We started with an antibody Fv set against a phage protein, and the target sequence here may be just one domain of that protein. Every structure was generated by a model, and every effect on binding was predicted from those interfaces, not measured.

The target sequence was: MIEIDIKADLERLTGLSAYPVALPSSVLEGIVYQRISDPKMITGLAKTSLVQARFQITFQIPNDYSKALKLEKTVLSAWEGITHGYIGSYPVQAVQRGNFIQYKEEQTENRVIWRVTRDFIMTYPEDAE

The starting design was: VH: QVQLVESGGGVVRPGRSLRLSCAASGFTISDDKMNWVRQAPGKGLEWVAYIESIVDDKYYRDSVKGRFTISRDDSKNTLYLQMNSLRTEDTAVYYCAREYTEFIPGSGYVDRIDVWGLGTTVTVSS VL: DIVMTQSPLSLSVTPGEPASISCRSSQSLVRTNGKSMLDWYLQKPGHSPQLLIYLASNLFSGVPDRFSGSGSGTEYTLKISRVEAEDVGVYYCMQDYDFPYTFGQGTKLEIK

Predicted structure:
Amino acid sequence: MIEIDIKADLERLTGLSAYPVALPSSVLEGIVYQRISDPKMITGLAKTSLVQARFQITFQIPNDYSKALKLEKTVLSAWEGITHGYIGSYPVQAVQRGNFIQYKEEQTENRVIWRVTRDFIMTYPEDAE
Amino acid sequence: QVQLVESGGGVVRPGRSLRLSCAASGFTISDDKMNWVRQAPGKGLEWVAYIESIVDDKYYRDSVKGRFTISRDDSKNTLYLQMNSLRTEDTAVYYCAREYTEFIPGSGYVDRIDVWGLGTTVTVSS
Amino acid sequence: DIVMTQSPLSLSVTPGEPASISCRSSQSLVRTNGKSMLDWYLQKPGHSPQLLIYLASNLFSGVPDRFSGSGSGTEYTLKISRVEAEDVGVYYCMQDYDFPYTFGQGTKLEIK
């Protein structure tokens, strides 16, 4: 599963723990990754196992918006523009940047939660596992 | 060479106001988190205020909330501490300090207060 | 507020001998990534503070390697393997785990 390699690579690039779908309720700082869609690519008459998946990556950081932006830039710089390469050990044909969304949640007088979200469009063979 | 130089300290009566300035050189002040830390005569260090980089989010110790305001002027590369309704317990040397964020491969982003100014003295007495 | 407690508050050391300063926090300073949000500072007489150790054990650039930091959770230690005359001053631990940031009371290091 490409999610294993996504998690490992996010953690390697950022030094933060990465979690699927949502942070554990006790965790204030971390990265969330989620597969949003993965339609198969249509390639004329040839049958392929290629999917074009949308992955949503959220950087959740308390009290430090600039850190959230720097983390997003770090992952973007490492992944954007990969062509015939790898995410961790998983072969990918292409990685492209997608949508960008930001949220500010005021929890207490001394705590603000920043969420910076970047979508990545990843083209890869789903049967390479 | 990163440097911080404080100014604006002095002797004032209780209830009056002062504005401290901290001139930054060798870096752009809006790129980093900035702190004010004070030290009363013969006492230890006490954190006062913090301003986030890029955005205007600010945090204060409880004893100064509503009286002190941290701010910066990016065009002058200067940090400020506006101190209103001063009390005798505010008597201290005031330091500005940079909290720097560095990416270290294998460790990720690491924050630390790495540069301190020389300090400016505020005395509040009747 | 997180209370930081240093021990001892004063330490007198013969040059060339080791020194050890402890710092205890009222709650864990460990983030989910395993890092301890604990820094050590030295304030030499007549000077502003200077950073020695960050994240409990990382030596700041330009700090001699006779300084070391250790600990996790609520208990932390600064060690000087061989005290020199330039090491005189007041040592502070500080947490930046949560606002307000808080310092220990300080430990004054003197040469016998």
């Amino acid at each position: 599963m490409i999610e294993i390699d996504i998690k490992a690579d996010l953690e390697r690039l950022t030094g933060l723990s990465a979690y699927p779908v949502a942070l554990p309720s006790s965790v204030l700082e971390g990265i969330v990754y989620q597969r949003i869609s993965d339609p198969k690519m249509i390639t004329g008459l040839a049958k392929t196992s290629l999917v074009q998946a949308r992955f949503q990556i959220t950087f959740q950081i308390p009290n430090d918006y600039s850190k959230a932006l720097k983390l997003e830039k770090t992952v973007l710089s490492a992944w954007e523009g990969i062509t015939h390469g790898y995410i961790g050990s998983y072969p990918v044909q292409a990685v492209q940047r997608g949508n960008f969304i930001q949220y500010k949640e005021e929890q207490t007088e001394n705590r603000v939660i920043w969420r910076v979200t970047r979508d990545f469009i990843m083209t890869y063979p789903e049967d390479a596992e | 060479q990163v440097q911080l130089v404080e100014s604006g300290g002095g002797v004032v009566r209780p209830g009056r106001s002062l504005r401290l300035s901290c001139a930054a050189s060798g870096f752009t002040i809006s790129d980093d988190k900035m702190n004010w830390v004070r030290q009363a005569p013969g006492k230890g260090l006490e954190w006062v205020a913090y301003i986030e980089s890029i955005v205007d989010d600010k945090y204060y110790r409880d004893s100064v909330k509503g009286r002190f305001t941290i701010s910066r002027d990016d065009s002058k590369n200067t940090l400020y501490l506006q101190m209103n309704s001063l009390r005798t317990e505010d008597t201290a040397v005031y330091y500005c300090a940079r909290e720097y964020t560095e990416f270290i491969p294998g460790s990720g982003y690491v924050d630390r207060i790495d540069v301190w100014g020389l300090g400016t003295t505020v005395t509040v007495s009747s | 507020d997180i209370v930081m407690t240093q021990s001892p508050l004063s330490l007198s050391v013969t040059p060339g001998e080791p020194a050890s300063i402890s710092c205890r926090s009222s709650q864990s300073l460990v983030r989910t990534n395993g890092k301890s949000m604990l820094d050590w500072y030295l304030q030499k007489p007549g000077h502003s503070p200077q950073l020695l150790i960050y994240l409990a054990s990382n030596l700041f650039s330009g700090v001699p390697d006779r300084f070391s930091g250790s600990g996790s959770g609520t208990e932390y230690t600064l060690k000087i393997s061989r005290v020199e005359a330039e090491d005189v001053g007041v040592y502070y631990c500080m947490q930046d785990y949560d606002f307000p940031y808080t310092f220990g009371q300080g430990t004054k290091l003197e040469i016998k």

I'll mark antibody residues HC for heavy chain and LC for light chain, numbered sequentially along each; unmarked residues belong to the target. At the outset, the first two heavy-chain loops gathered around Asn63 through Ser66, and the third lay along the helix carrying Lys70. The light chain reached Val27 with its first loop, and Asn63, Asn110 and Arg111 with its third.

The first candidate was LC Asn33Glu, in the first light-chain loop, where the asparagine only grazed Gly15, Leu16 and Ser17. The replacement was predicted to make a tighter binder, and it was carried forward. The glutamate itself just brushed Ser17 and Tyr19. However, LC Arg31 gained packing and a backbone-to-backbone hydrogen bond with Leu28, and HC Asp111 formed a salt bridge with Lys67, which lost its packing against HC Tyr109. The benefit was probably indirect, through a resettling of the loops.

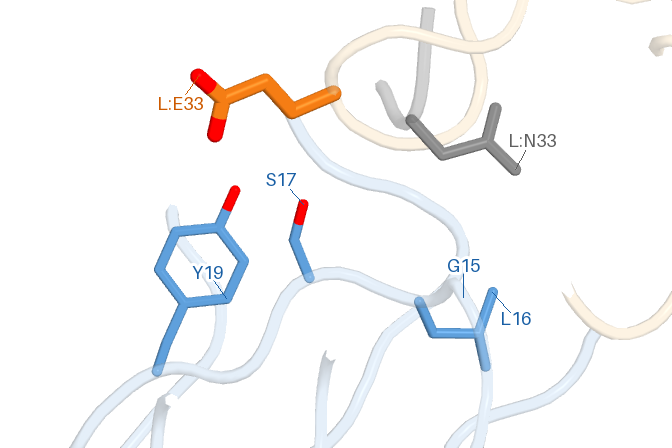
LC Asn33Glu is shown with the old side chain in gray, the new one in orange, and target residues Gly15, Leu16, Ser17 and Tyr19 in blue. Throughout, dashed lines are the polar contacts of just the one model drawn; the discussion ignores those that don't recur across predictions.

In the same loop, LC Lys35Ser replaced a lysine that hydrogen-bonded to the backbone of Gly15. The computed outcome was a loss against the best design so far. Serine made no lasting contact, the newly gained backbone bond and salt bridge both disappeared, and LC Glu33 sat near the like-charged Glu29. The lysine's reach may have helped hold this loop in place.

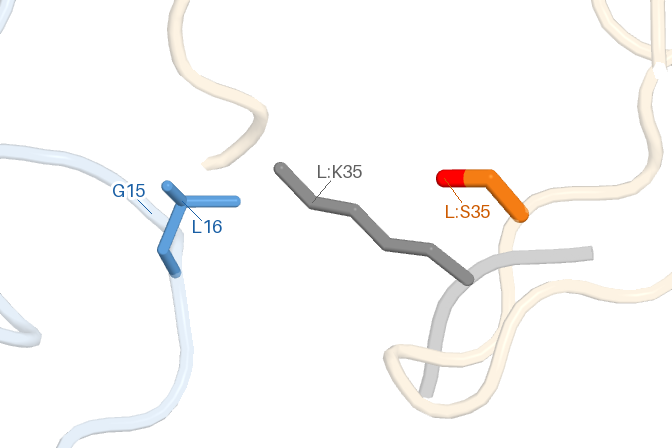
LC Lys35Ser is shown beside target residues Gly15 and Leu16.

HC Glu52Asn took us to the second heavy-chain loop. The glutamate hydrogen-bonded to the backbone of Asp64 and Tyr65, and rested against Asp64 despite their shared negative charge. In the prediction, this candidate looked like a step backward. Asparagine only skimmed Asn63, and HC Ser53 lost its hydrogen bond to Ser66. The amide may have unsettled the loop, though the contacts left the cause uncertain.

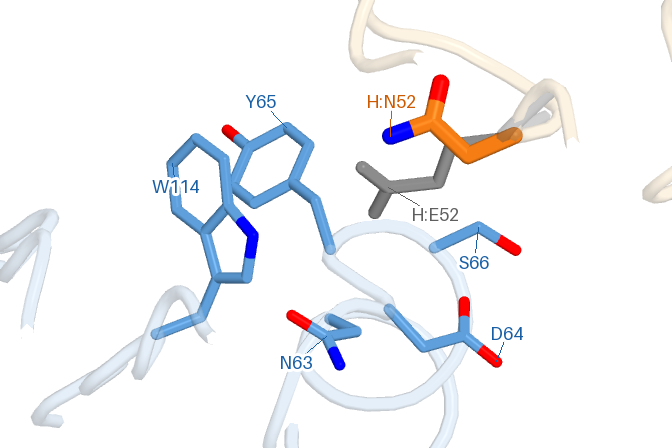
HC Glu52Asn is shown with target residues Asn63 through Ser66 and Trp114.

HC Tyr109Asn, in the third heavy-chain loop, replaced a tyrosine that lay against Lys70, Leu71 and Thr74 and hydrogen-bonded to that threonine. All told, the variant was predicted to bind far more weakly. It could not be placed reliably on the target, so I can't describe new contacts. Presumably a small amide could not cover the helix surface as the ring had.

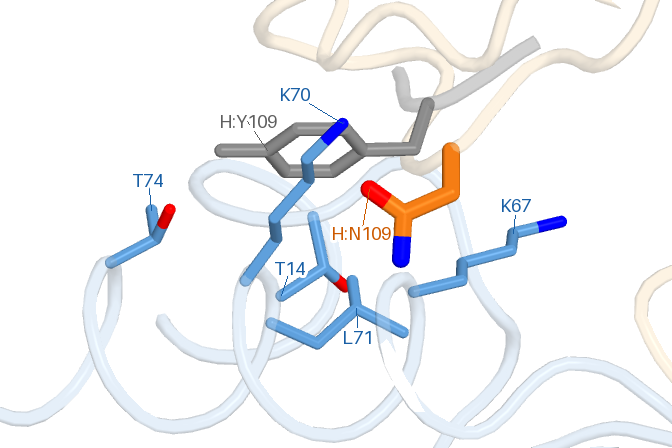
HC Tyr109Asn is laid onto the earlier design's pose, near target residues Thr14, Lys67, Lys70, Leu71 and Thr74.

Back in the second heavy-chain loop, HC Tyr59Glu changed a tyrosine that hydrogen-bonded to Asn63 and leaned on Asn110. The result for modelled binding was a large loss. Glutamate hardly reached Asn110, and HC Glu52 stopped packing against Asp64, although LC Thr32 picked up Glu29. This site likely needed the ring to supply surface and position a hydrogen-bonding group.

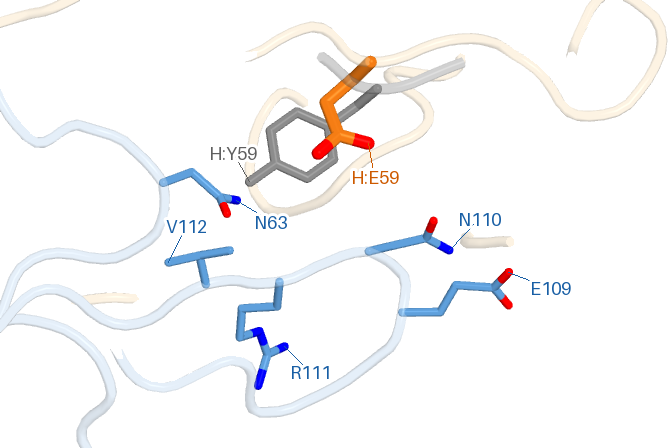
HC Tyr59Glu is shown with target residues Asn63 and Glu109 through Val112.

LC Asp98Gln, in the third light-chain loop, replaced an aspartate that formed a salt bridge with Arg111. There was reason to expect stronger binding, and this became the best design so far. Glutamine held the same arginine through a hydrogen bond, with no other contacts changing. Perhaps the longer, neutral side chain fitted better, or cost less to pull out of water. A salt bridge is not automatically worth more than a hydrogen bond.

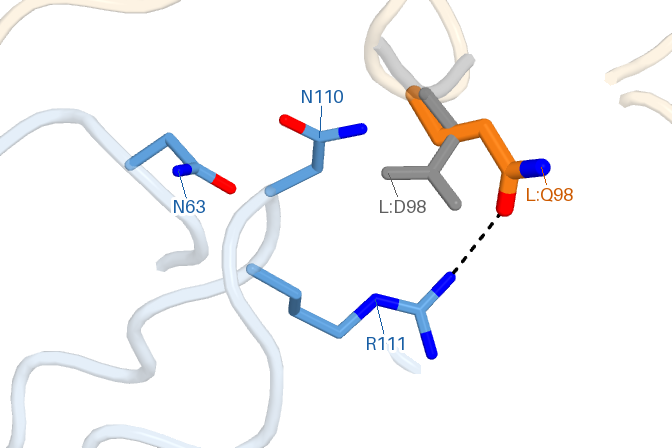
LC Asp98Gln is shown with target residues Asn63, Asn110 and Arg111.

With both light-chain replacements in place, HC Ser53Thr added a methyl group to a second-loop serine that hydrogen-bonded to Ser66. Predicted binding was neither tighter nor looser to any real extent, so the serine stayed. Threonine kept only a glancing contact with Ser66, which suggested that the hydrogen bond itself was worth little.

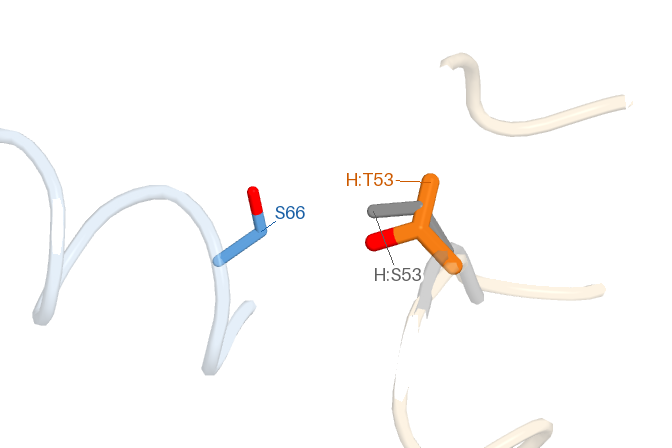
HC Ser53Thr is shown next to target residue Ser66.

Further along that loop, HC Asp57Met replaced the salt-bridge partner of Lys104. The computed outcome was a large loss of binding. Methionine settled against Val112 and Trp114, while HC Glu52 traded its packing on Asp64 for hydrogen bonds to Ser66. Apparently the new hydrophobic contact could not make up for the charge pair.

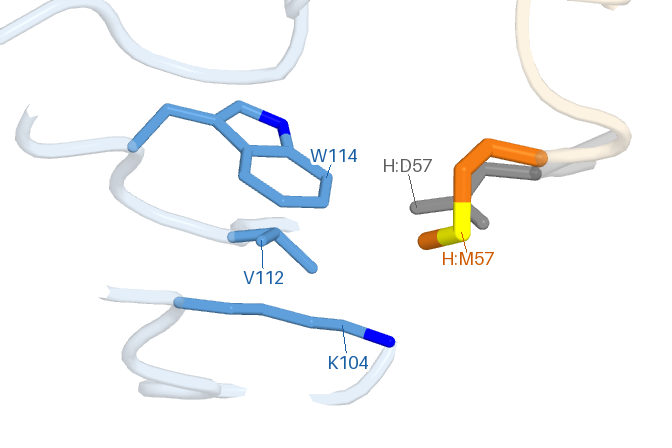
HC Asp57Met is shown among target residues Lys104, Val112 and Trp114.

HC Ile54Glu put a charge in the same loop, where isoleucine rested against Tyr65 and Ser66. Honestly, the prediction looked like a step backward. Glutamate touched the same residues, HC Glu52 gained a bond to the Ser66 backbone, and HC Tyr109 regained Lys67, but HC Lys33 lost its packing against Asp64. One plausible cost was partly burying a carboxylate where a hydrophobic group had been.

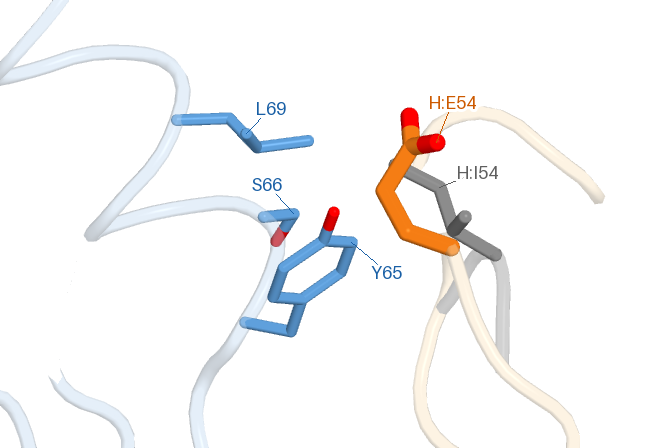
HC Ile54Glu is shown with target residues Tyr65, Ser66 and Leu69.

LC Arg31Asn returned us to the first light-chain loop. The arginine lay against Leu28, Glu29 and Pro62, bonded backbone to backbone with Leu28, and formed a salt bridge with Glu29, though it sat near the positive Lys67. This variant was expected to bind much more weakly. Asparagine held no stable contact, and the losses spread: LC Thr32 came off Leu16, HC Glu52 lost its packing on Asp64, and HC Asp111 lost its bridge to Lys67. The arginine probably anchored more than its own loop.

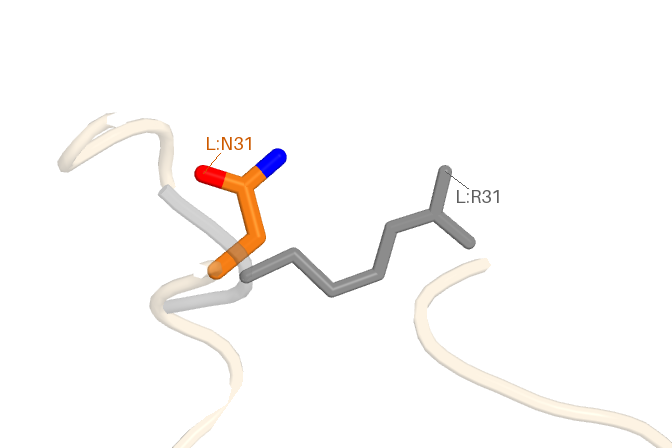
LC Arg31Asn is shown with the old binder laid onto the new pose and no target residue close enough to draw.

HC Ser107Glu changed a third-loop serine that only brushed Thr14 and Gly15. Modelled binding came out roughly level with the best design so far, and the replacement was not kept. Glutamate brushed the same residues, so this position likely lay too near the edge for the charge to matter.

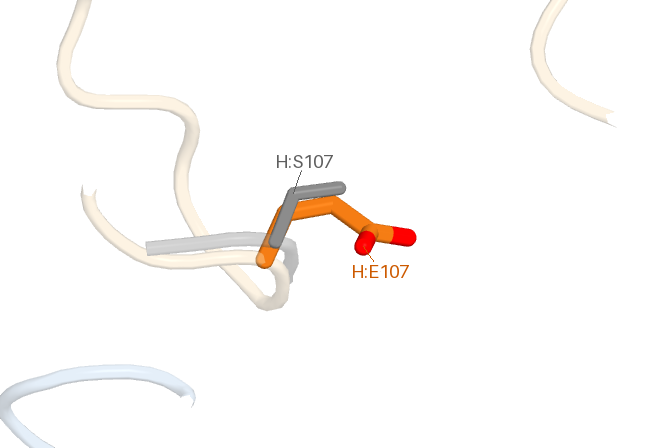
HC Ser107Glu is shown with no target residue near enough to draw.

HC Glu52Ala revisited the glutamate that now pressed against the like-charged Asp64 and hydrogen-bonded to the Tyr65 backbone. There was reason to expect binding about as strong as before, and the glutamate stayed. Alanine made no persistent contact. The glutamate's contacts and its repulsion may have roughly cancelled, which would make the earlier loss something particular to asparagine.

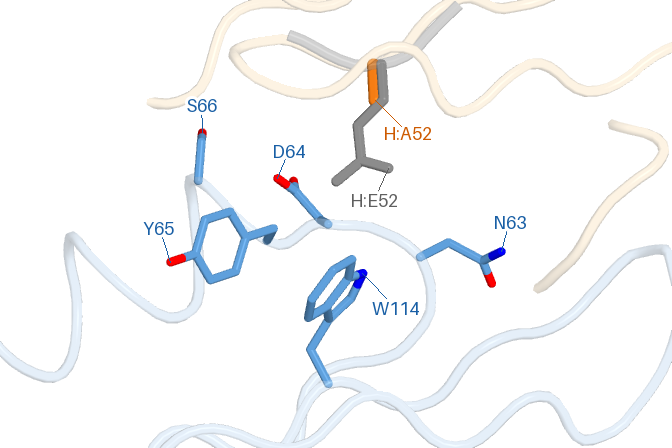
HC Glu52Ala is shown with target residues Asn63 through Ser66 and Trp114.

In the first heavy-chain loop, HC Lys33Arg exchanged one positive residue for another, where lysine packed against Asp64 and formed a salt bridge with it. The replacement was predicted to make a far looser binder. No dependable arrangement of the complex emerged. Charge alone seemed insufficient, perhaps because arginine's broad head did not fit the space.

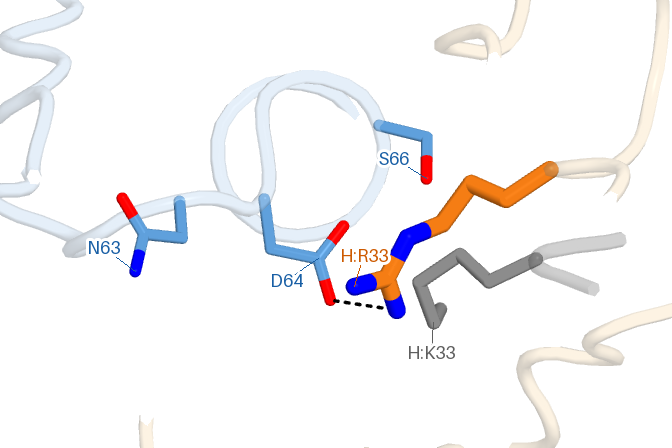
HC Lys33Arg is shown with target residues Asn63, Asp64 and Ser66.

LC Phe99Tyr added a hydroxyl to a third-loop ring that sat against Asn63 and Asn110. The computed outcome for binding was a loss. Tyrosine kept the same partners, so the contacts did not explain the difference.

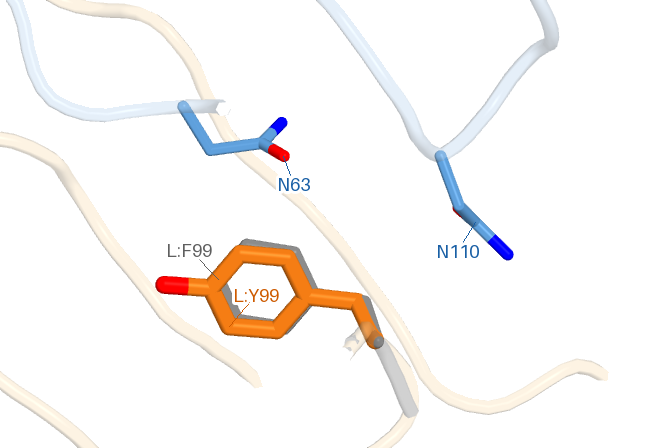
LC Phe99Tyr is shown with target residues Asn63 and Asn110.

HC Ser53Lys put a long, positive side chain in place of the serine bonded to Ser66. In the prediction, this looked like a big step backward. The complex could not be modelled with confidence. Since threonine had been tolerated, the likelier problem was lysine's length or charge, not the missing hydroxyl.

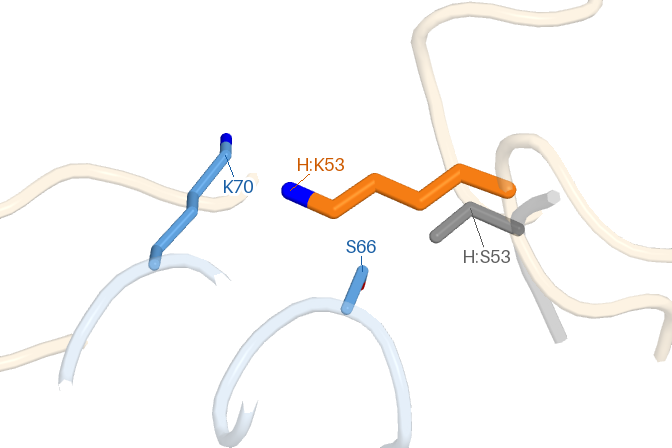
HC Ser53Lys is shown with target residues Ser66 and Lys70.

HC Asp57Trp placed a large aromatic group where aspartate paired with Lys104. All told, this variant was predicted to bind far more weakly. It had no trustworthy placement on the target. Together with methionine, it suggested that the negative charge mattered more here than hydrophobic bulk.

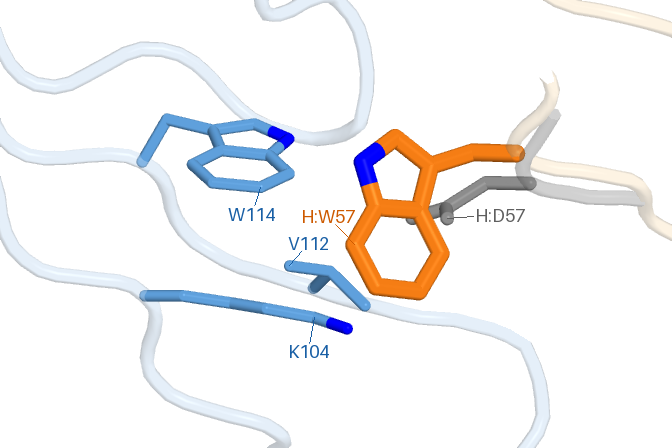
HC Asp57Trp is shown among target residues Lys104, Val112 and Trp114.

The best design overall therefore carried LC Asn33Glu and LC Asp98Gln. It was predicted to bind far better than the start, with moderate confidence in the modelled interface.

Its sequence was: VH: QVQLVESGGGVVRPGRSLRLSCAASGFTISDDKMNWVRQAPGKGLEWVAYIESIVDDKYYRDSVKGRFTISRDDSKNTLYLQMNSLRTEDTAVYYCAREYTEFIPGSGYVDRIDVWGLGTTVTVSS VL: DIVMTQSPLSLSVTPGEPASISCRSSQSLVRTEGKSMLDWYLQKPGHSPQLLIYLASNLFSGVPDRFSGSGSGTEYTLKISRVEAEDVGVYYCMQDYQFPYTFGQGTKLEIK

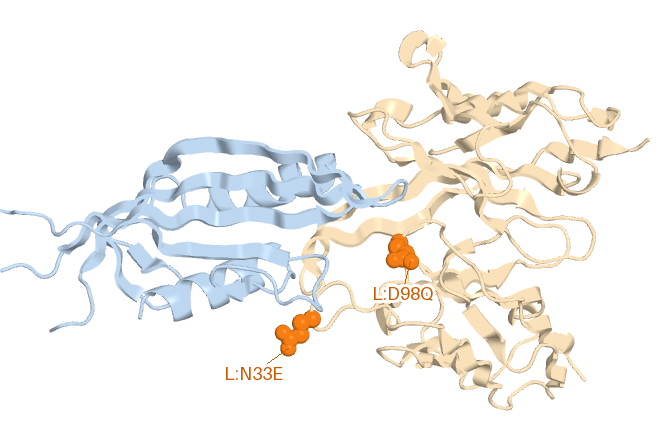
The whole final complex is shown with the target in pale blue, the binder in pale orange, and the LC Asn33Glu and LC Asp98Gln side chains as orange spheres.

So what did this target want? The predictions favored specific charge pairs: HC Lys33 with Asp64, HC Asp57 with Lys104, and LC Arg31 with Glu29. They favored aromatic rings at HC Tyr109 on the helix and at HC Tyr59 and LC Phe99 against Asn63 and Asn110. They also preferred hydrophobic HC Ile54, a small residue at HC 53, the long reach of LC Lys35, glutamate at LC 33, and neutral glutamine at LC 98 facing Arg111.

There was some freedom at HC 107, and HC 52 accepted alanine, though not asparagine. The predictions argued against shortening the anchoring side chains, putting an acid at HC 54 or HC 59, or trading the HC 57 charge for hydrophobic bulk. They disfavored even conservative replacements at HC Lys33 and LC Phe99.